A helical minibinder against a ribbon-helix-helix antitoxin

The surface covered by the binder was a largely helical face on which charged side chains lay among aliphatic and aromatic ones. It belonged to the ribbon-helix-helix domain antitoxin of a toxin-antitoxin system from FCB group bacteria, and the sequence used may represent one domain of that protein. All structures and binding effects described here came from evaluating computer-generated interfaces, and none was measured.

Target sequence: MNKQMKYLVEGITKDIIAYLMEDNRCDLSTALKEFYNSETFAKLSDESTGLYIESSAYVYEMLKGELKFGEI

Starting binder, 91 residues: MTDEEKVELFVEEIKKQPTPEDRKKVLAKLVYEYFFKPNPGLTEPIASFIKENKFLFSAAVSEIATTKDDESLELQVIFVVRQLSAFIEEQ

Here is the predicted structure of the unmutated complex.
Amino acid sequence: MNKQMKYLVEGITKDIIAYLMEDNRCDLSTALKEFYNSETFAKLSDESTGLYIESSAYVYEMLKGELKFGEI
Amino acid sequence: MTDEEKVELFVEEIKKQPTPEDRKKVLAKLVYEYFFKPNPGLTEPIASFIKENKFLFSAAVSEIATTKDDESLELQVIFVVRQLSAFIEEQ
Repeated sequence: MNKQMKYLVEGITKDIIAYLMEDNRCDLSTALKEFYNSETFAKLSDESTGLYIESSAYVYEMLKGELKFGEI
Repeated sequence: MTDEEKVELFVEEIKKQPTPEDRKKVLAKLVYEYFFKPNPGLTEPIASFIKENKFLFSAAVSEIATTKDDESLELQVIFVVRQLSAFIEEQ
């Protein structure tokens, strides 16, 4: 992972972690487990997806969709 | 040293500590030795980055100090190491 991609991935990560903690009223440990284990994070970290160039809001909507769909 | 190697080292050293306060002290020492000391021209930018994100960093420090769950410890250390490494590499 080049430094520019790494910077974008980690910038999105810190935003999503904060969003999860606020929206779900959960602690940091819970938010990290949820996000780092998600398919959304796997795609964010995959250079071939280009997901890391999207906004934090866009990636977070993907995560929320994944979590809702996985409930079924 | 890679981020993964730093994570392994940090987790190992933190787990050796008998108290939450000792865990905080060793974490501060490791962050200094692996992020600040090698980058002396970046001391103020790194400190500002941590301050700008103090809610998340303070939460991570508190969990690292108190957690009895090895997975939680590792995930918190991963978060701290990756955030600092990504910021520094972009500078």

The binder's fourth helix ran along the target from Tyr36 and Leu32 to Glu10, Tyr7 and Lys6, while its third helix met the target's Lys14, Met21 and Leu28. At each step a script edited the best binder so far, called the parent sequence.

1. Carrying Glu90Asp, the binder was predicted to bind about as well as the parent sequence. The shorter acid, at the end of helix 4, still rested against the target's Tyr7, and binder Glu89 gained a backbone hydrogen bond to the target's Lys3. The length of the acid apparently mattered little here, and the edit was not kept.

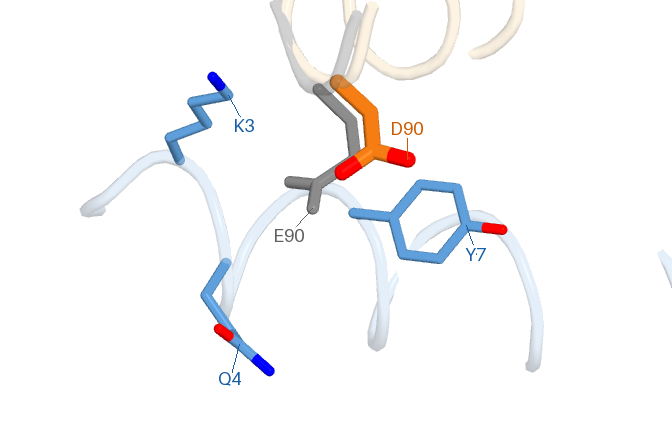
Glu90Asp beside the target's Lys3, Gln4 and Tyr7, with the old side chain in gray, the new one in orange and target residues in blue. Only one of the repeated predictions is pictured each time, with dashes for its possible hydrogen bonds; some don't hold up in repeat predictions, and the text doesn't count them.

2. With Gln83Pro, the modelled hold on the target loosened greatly. Gln83, in helix 4, had lain against the target's Glu10 and hydrogen-bonded to its side chain and backbone, whereas the variant could not be placed reliably. Proline can donate no hydrogen bond and tends to bend a helix, and either defect may have contributed. Gln83 stayed.

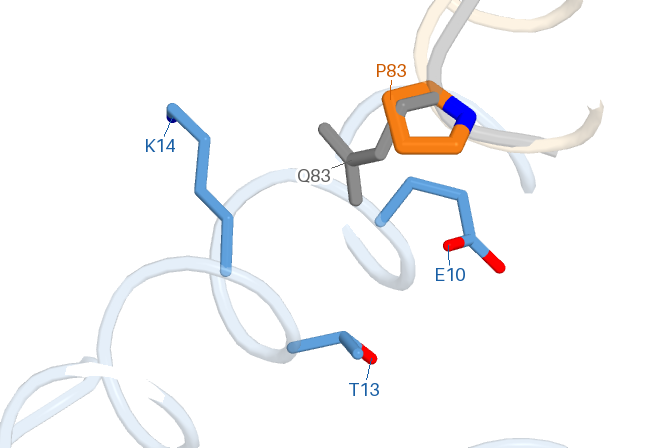
Gln83Pro laid onto the parent's pose, near the target's Glu10, Thr13 and Lys14.

3. For the variant with Ser72Ile and Ala86Gly, both in helix 4, the predicted affinity declined. Ser72 had hydrogen-bonded to the target's Ser29, which isoleucine could only lean against. Ala86 had fitted against the target's Lys6 and Glu10, while glycine merely grazed Lys6 and Tyr7. The salt bridge from binder Asp69 to the target's Lys33 also disappeared. Either edit could have been responsible, and neither was kept.

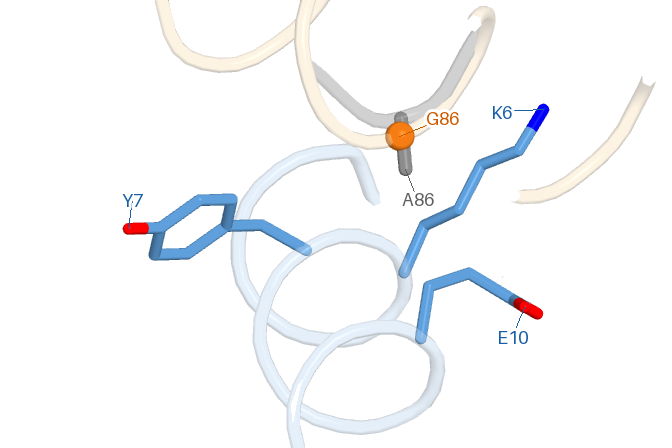
Ala86Gly with the target's Lys6, Tyr7 and Glu10.

4. Leu75Ala and Arg82Thr yielded a binder expected to grip the target far less firmly than the parent sequence. In helix 4, Leu75 had nestled among the target's Leu32, Lys33 and Tyr36, and Arg82 had lain along its Glu10. No dependable bound arrangement emerged with the shorter side chains. Lost packing was a plausible cause, although the blame could not be divided, and both edits were dropped.

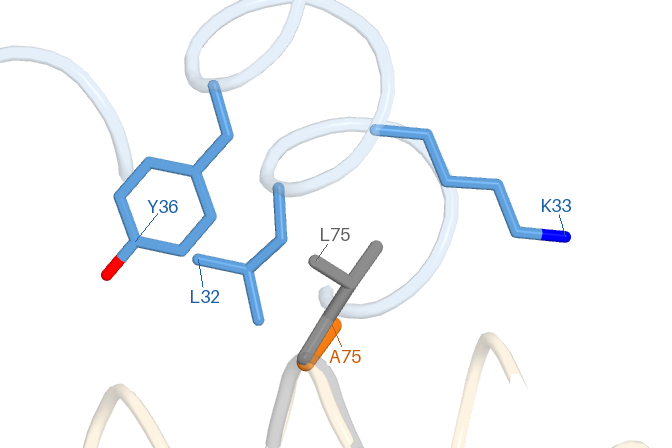
Leu75Ala laid onto the parent's pose, facing the target's Leu32, Lys33 and Tyr36.

5. Carrying Ala86Glu, the binder was predicted to bind far worse than the parent sequence. The alanine methyl group had sat against the target's Lys6 and Glu10, and with glutamate the placement of the binder became uncertain. The larger side chain probably lacked room, and it would also have brought negative charge close to the target's Glu10. Alanine was retained.

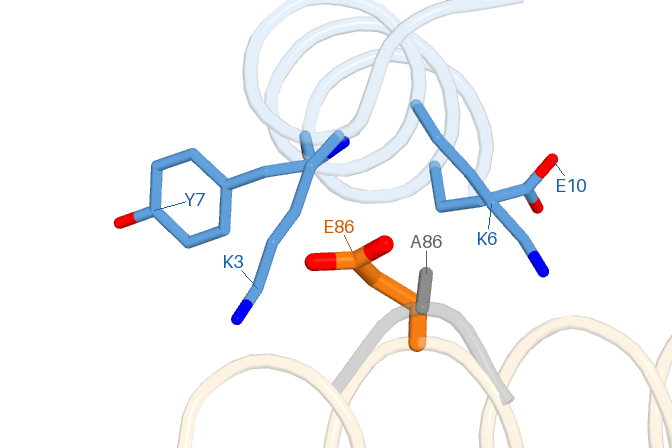
Ala86Glu among the target's Lys3, Lys6, Tyr7 and Glu10.

6. With Ser85Arg, the computed hold on the target loosened sharply. Ser85, in helix 4, had formed a hydrogen bond with the target's Lys6, and the variant found no convincing position on the target. Replacing a small acceptor with a long cation beside a lysine presumably exchanged attraction for repulsion. The edit was discarded.

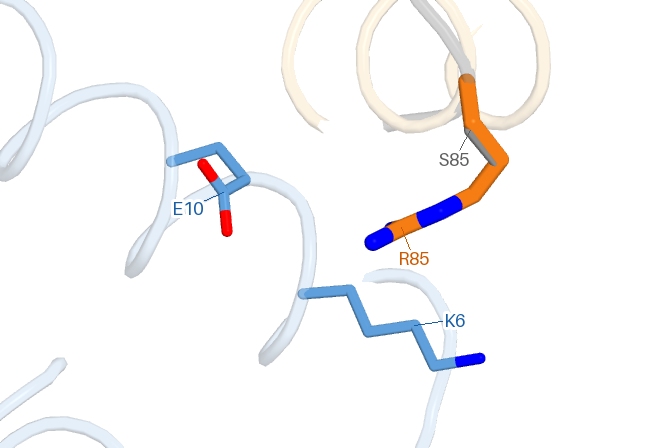
Ser85Arg near the target's Lys6 and Glu10.

7. For the variant with Ser72Tyr and Ala86Tyr, the predicted affinity declined steeply. Aromatic rings replaced small residues that had approached the target closely, Ser72 at its Ser29 and Ala86 at its Lys6 and Glu10, and no trustworthy complex resulted. Crowding at either site could have held the helix off the surface. The parent sequence was unchanged.

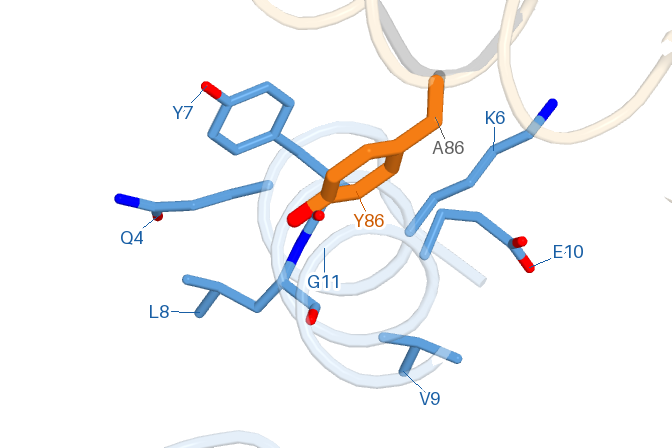
Ala86Tyr laid onto the parent's pose, beside a target stretch including Lys6, Tyr7, Glu10 and Gly11.

8. Arg82His and Glu90Tyr yielded a binder expected to grip the target more firmly than the parent sequence. Histidine preserved the contact that arginine had made with the target's Glu10. Tyr90 lay against the target's Gln4 as well as Tyr7, and binder Glu89 came to touch the target's Lys3. The broad ring may have covered this end of the site better than an acid, but its effect was not separated from that of His82. Both edits were carried forward.

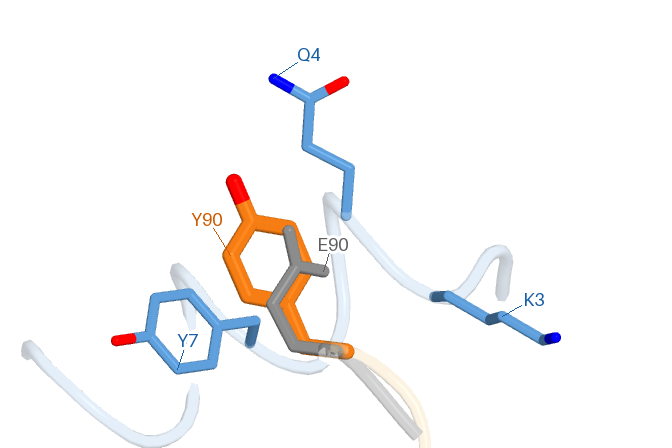
Glu90Tyr with the target's Lys3, Gln4 and Tyr7.

9. Carrying Asp3Trp and Gln83Asp, the binder was predicted to bind far worse than the parent sequence. Asp3, in helix 1, had formed a salt bridge with the target's Lys6, while Gln83 had hydrogen-bonded to the target's Glu10 and touched its Lys14. The variant's binding mode was unresolved. Tryptophan could not supply the charge, and aspartate offered an acid where an amide had faced a carboxylate, so either might have done the damage. Neither was kept.

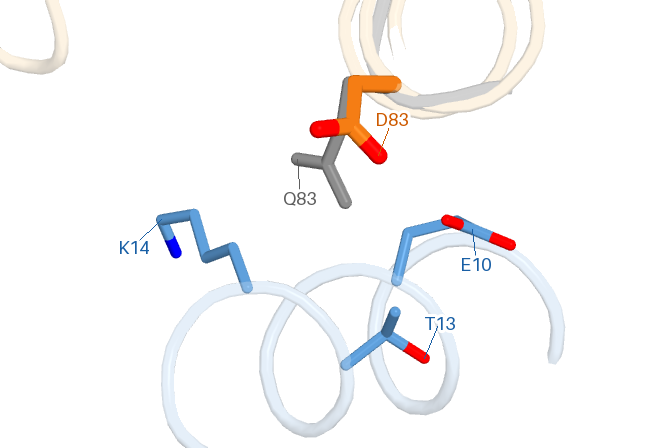
Gln83Asp laid onto the parent's pose, near the target's Glu10, Thr13 and Lys14.

10. With Glu12Asp and Tyr34Gln, the modelled hold on the target tightened. These positions, in binder helices 1 and 2, made no persistent contact with the target before or after, and the only change noted was that binder Glu89 left the target's Lys3. The contacts did not explain the gain. Both edits entered the parent sequence.

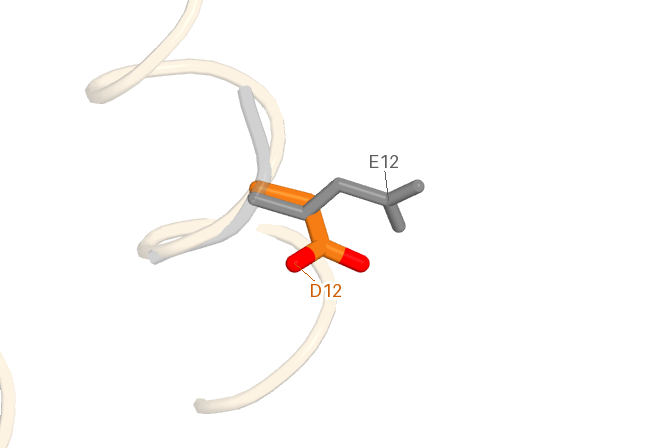
Glu12Asp, with no target residue close enough to be drawn.

11. For the Ile78Lys variant, the predicted affinity improved greatly. Lysine, like isoleucine, lay against the target's Tyr36 from helix 4. Its methylene chain can cover a ring while its charged tip stays solvated or interacts with the aromatic face, which may have suited this site. The surrounding contacts also shifted: binder Leu56 reached the target's Ala18 and binder Glu63 approached its Asp27 despite their like charges, while binder Ala59 left the target's Leu28 and binder Ser72 lost its hydrogen bond to the target's Ser29. The gain may therefore have owed something to a reseating of the binder. Lys78 was carried forward.

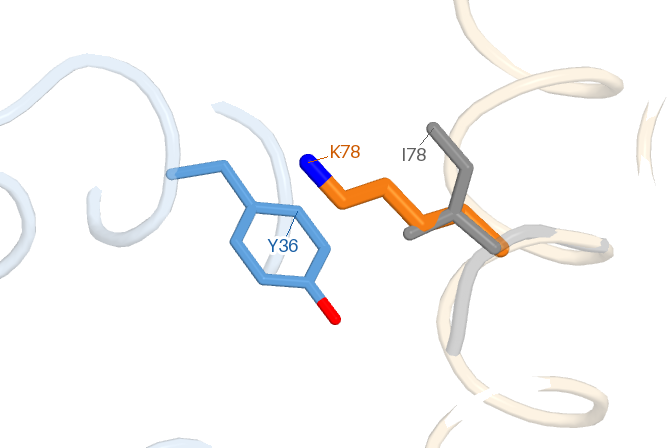
Ile78Lys beside the target's Tyr36.

12. Leu75Val and Ala86Val yielded a binder expected to grip the target far less firmly than the parent sequence. Val75 still met the target's Leu32 and Tyr36 but no longer its Lys33. Val86 added the target's Tyr7 to the contacts of alanine, yet neighbouring binder residues suffered, with Ser85 losing its hydrogen bond to the target's Lys6 and Glu89 its packing against the same lysine. Too little reach at one site, too much bulk at the other, or valine's modest helix propensity could have accounted for this. Both edits were dropped.

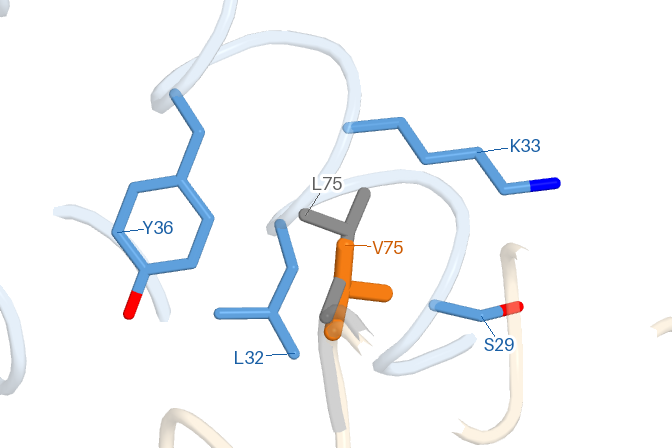
Leu75Val with the target's Ser29, Leu32, Lys33 and Tyr36.

13. Carrying Leu56Tyr and Glu63Gln, both in helix 3, the binder was predicted to bind worse than the parent sequence. Tyr56 kept the contacts with the target's Lys14 and Ala18 and added a hydrogen bond to the Lys14 backbone, but binder Phe79 and Gln83 lost touch with that lysine. Gln63 removed the like-charge pairing with the target's Asp27 and kept a hydrogen bond to its Ser29 backbone, while giving up those to the Leu28 backbone and Ser29 side chain. The losses seemingly outweighed the gains, and neither edit was kept.

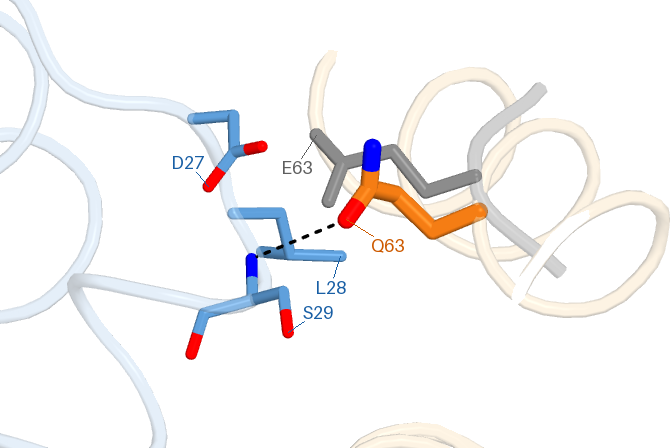
Glu63Gln beside the target's Asp27, Leu28 and Ser29.

14. With Lys78Met and Tyr90Phe, the computed hold on the target loosened greatly. Met78 still touched the target's Tyr36, and Phe90 its Gln4 and Tyr7, but binder Glu63 withdrew from the target's Asp27 and Leu28. Binder Ala59 and Ser72 regained the contacts they had lost in step 11. This partial reversal was consistent with a role for the lysine charge in seating the binder, although the missing tyrosine hydroxyl could also have mattered. Lys78 and Tyr90 stayed.

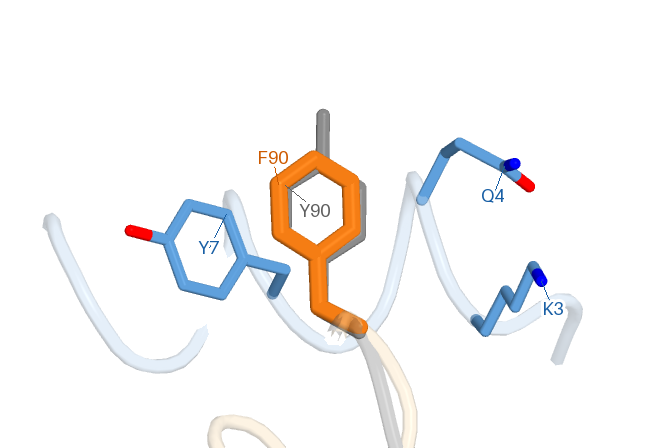
Tyr90Phe with the target's Lys3, Gln4 and Tyr7.

15. For the variant with Phe79Glu and Glu89Ala, both in helix 4, the predicted affinity declined steeply. Phe79 had occupied a patch formed by the target's Thr13, Lys14, Ile17 and Leu32, and Glu89 had made a salt bridge with its Lys6. The variant could not be positioned with any assurance. Both a charge in that largely nonpolar patch and the loss of the ion pair were likely liabilities, and the edits were discarded.

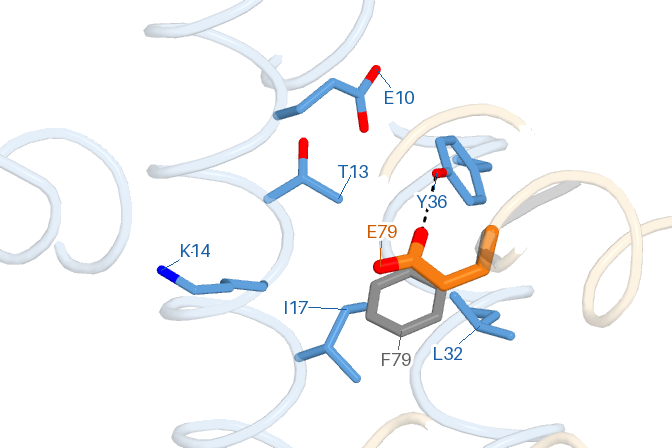
Phe79Glu facing target residues that include Thr13, Lys14, Ile17 and Leu32.

16. Phe79Thr yielded a binder expected to grip the target far less firmly than the parent sequence. Threonine only brushed the target's Leu32 and Tyr36, abandoning Thr13, Lys14 and Ile17. Helix 3 was affected too, as binder Phe55 left the target's Met21 and binder Leu56 left its Lys14 and Ala18. This single edit suggested that the large nonpolar ring anchored the middle of the interface, and Phe79 was retained.

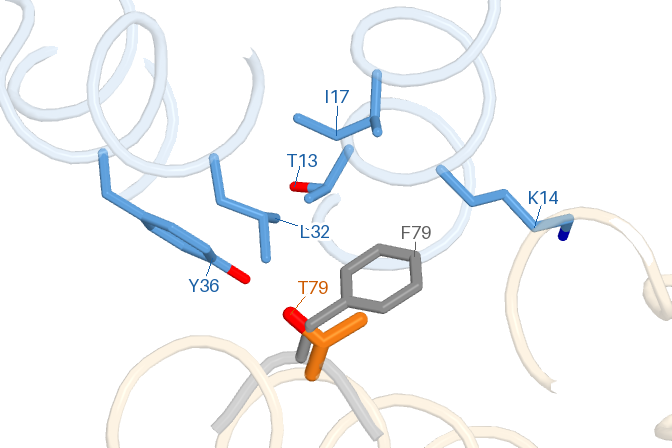
Phe79Thr with the target's Thr13, Lys14, Ile17, Leu32 and Tyr36.

The best design overall came from step 11 and combined Glu12Asp, Tyr34Gln, Ile78Lys, Arg82His and Glu90Tyr. It was predicted to bind far better than the starting binder, through a confidently modelled interface.

Final binder: MTDEEKVELFVDEIKKQPTPEDRKKVLAKLVYEQFFKPNPGLTEPIASFIKENKFLFSAAVSEIATTKDDESLELQVKFVVHQLSAFIEYQ

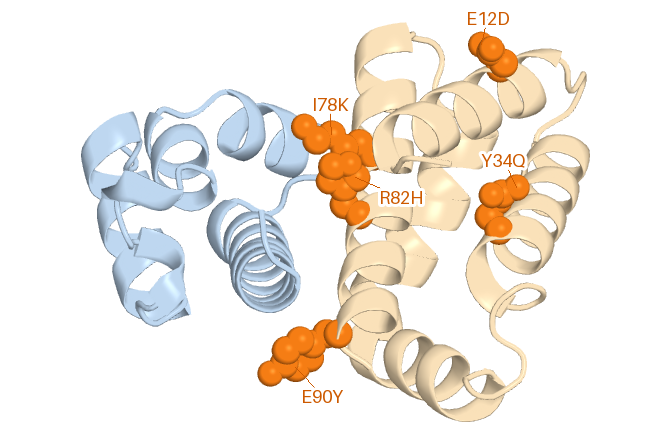
The final complex, with the target in pale blue, the binder in pale orange and the side chains that differ from the start as orange spheres.

For this target, the predictions favored an interface carried mainly by binder helix 4. Its centre called for a large nonpolar residue, Phe79, over the target's Ile17 and Leu32, flanked by Leu75 and by Lys78 against the target's Tyr36. Further along, the preferred arrangement had the Gln83 amide bonded to the target's Glu10, a small Ala86 beside it, and Ser85, Glu89 and Asp3 of the binder attending the target's Lys6. His82 and Tyr90 were favored as a pair, as were Asp12 and Gln34 away from the interface, and in helix 3 Leu56 with Glu63 was preferred to tyrosine with glutamine. The clearest things to avoid were a small polar residue at binder position 79, proline at 83, a long cation at 85 and a larger, acidic side chain at 86. Paired edits also cautioned, less conclusively, against shortening Leu75 or enlarging Ser72.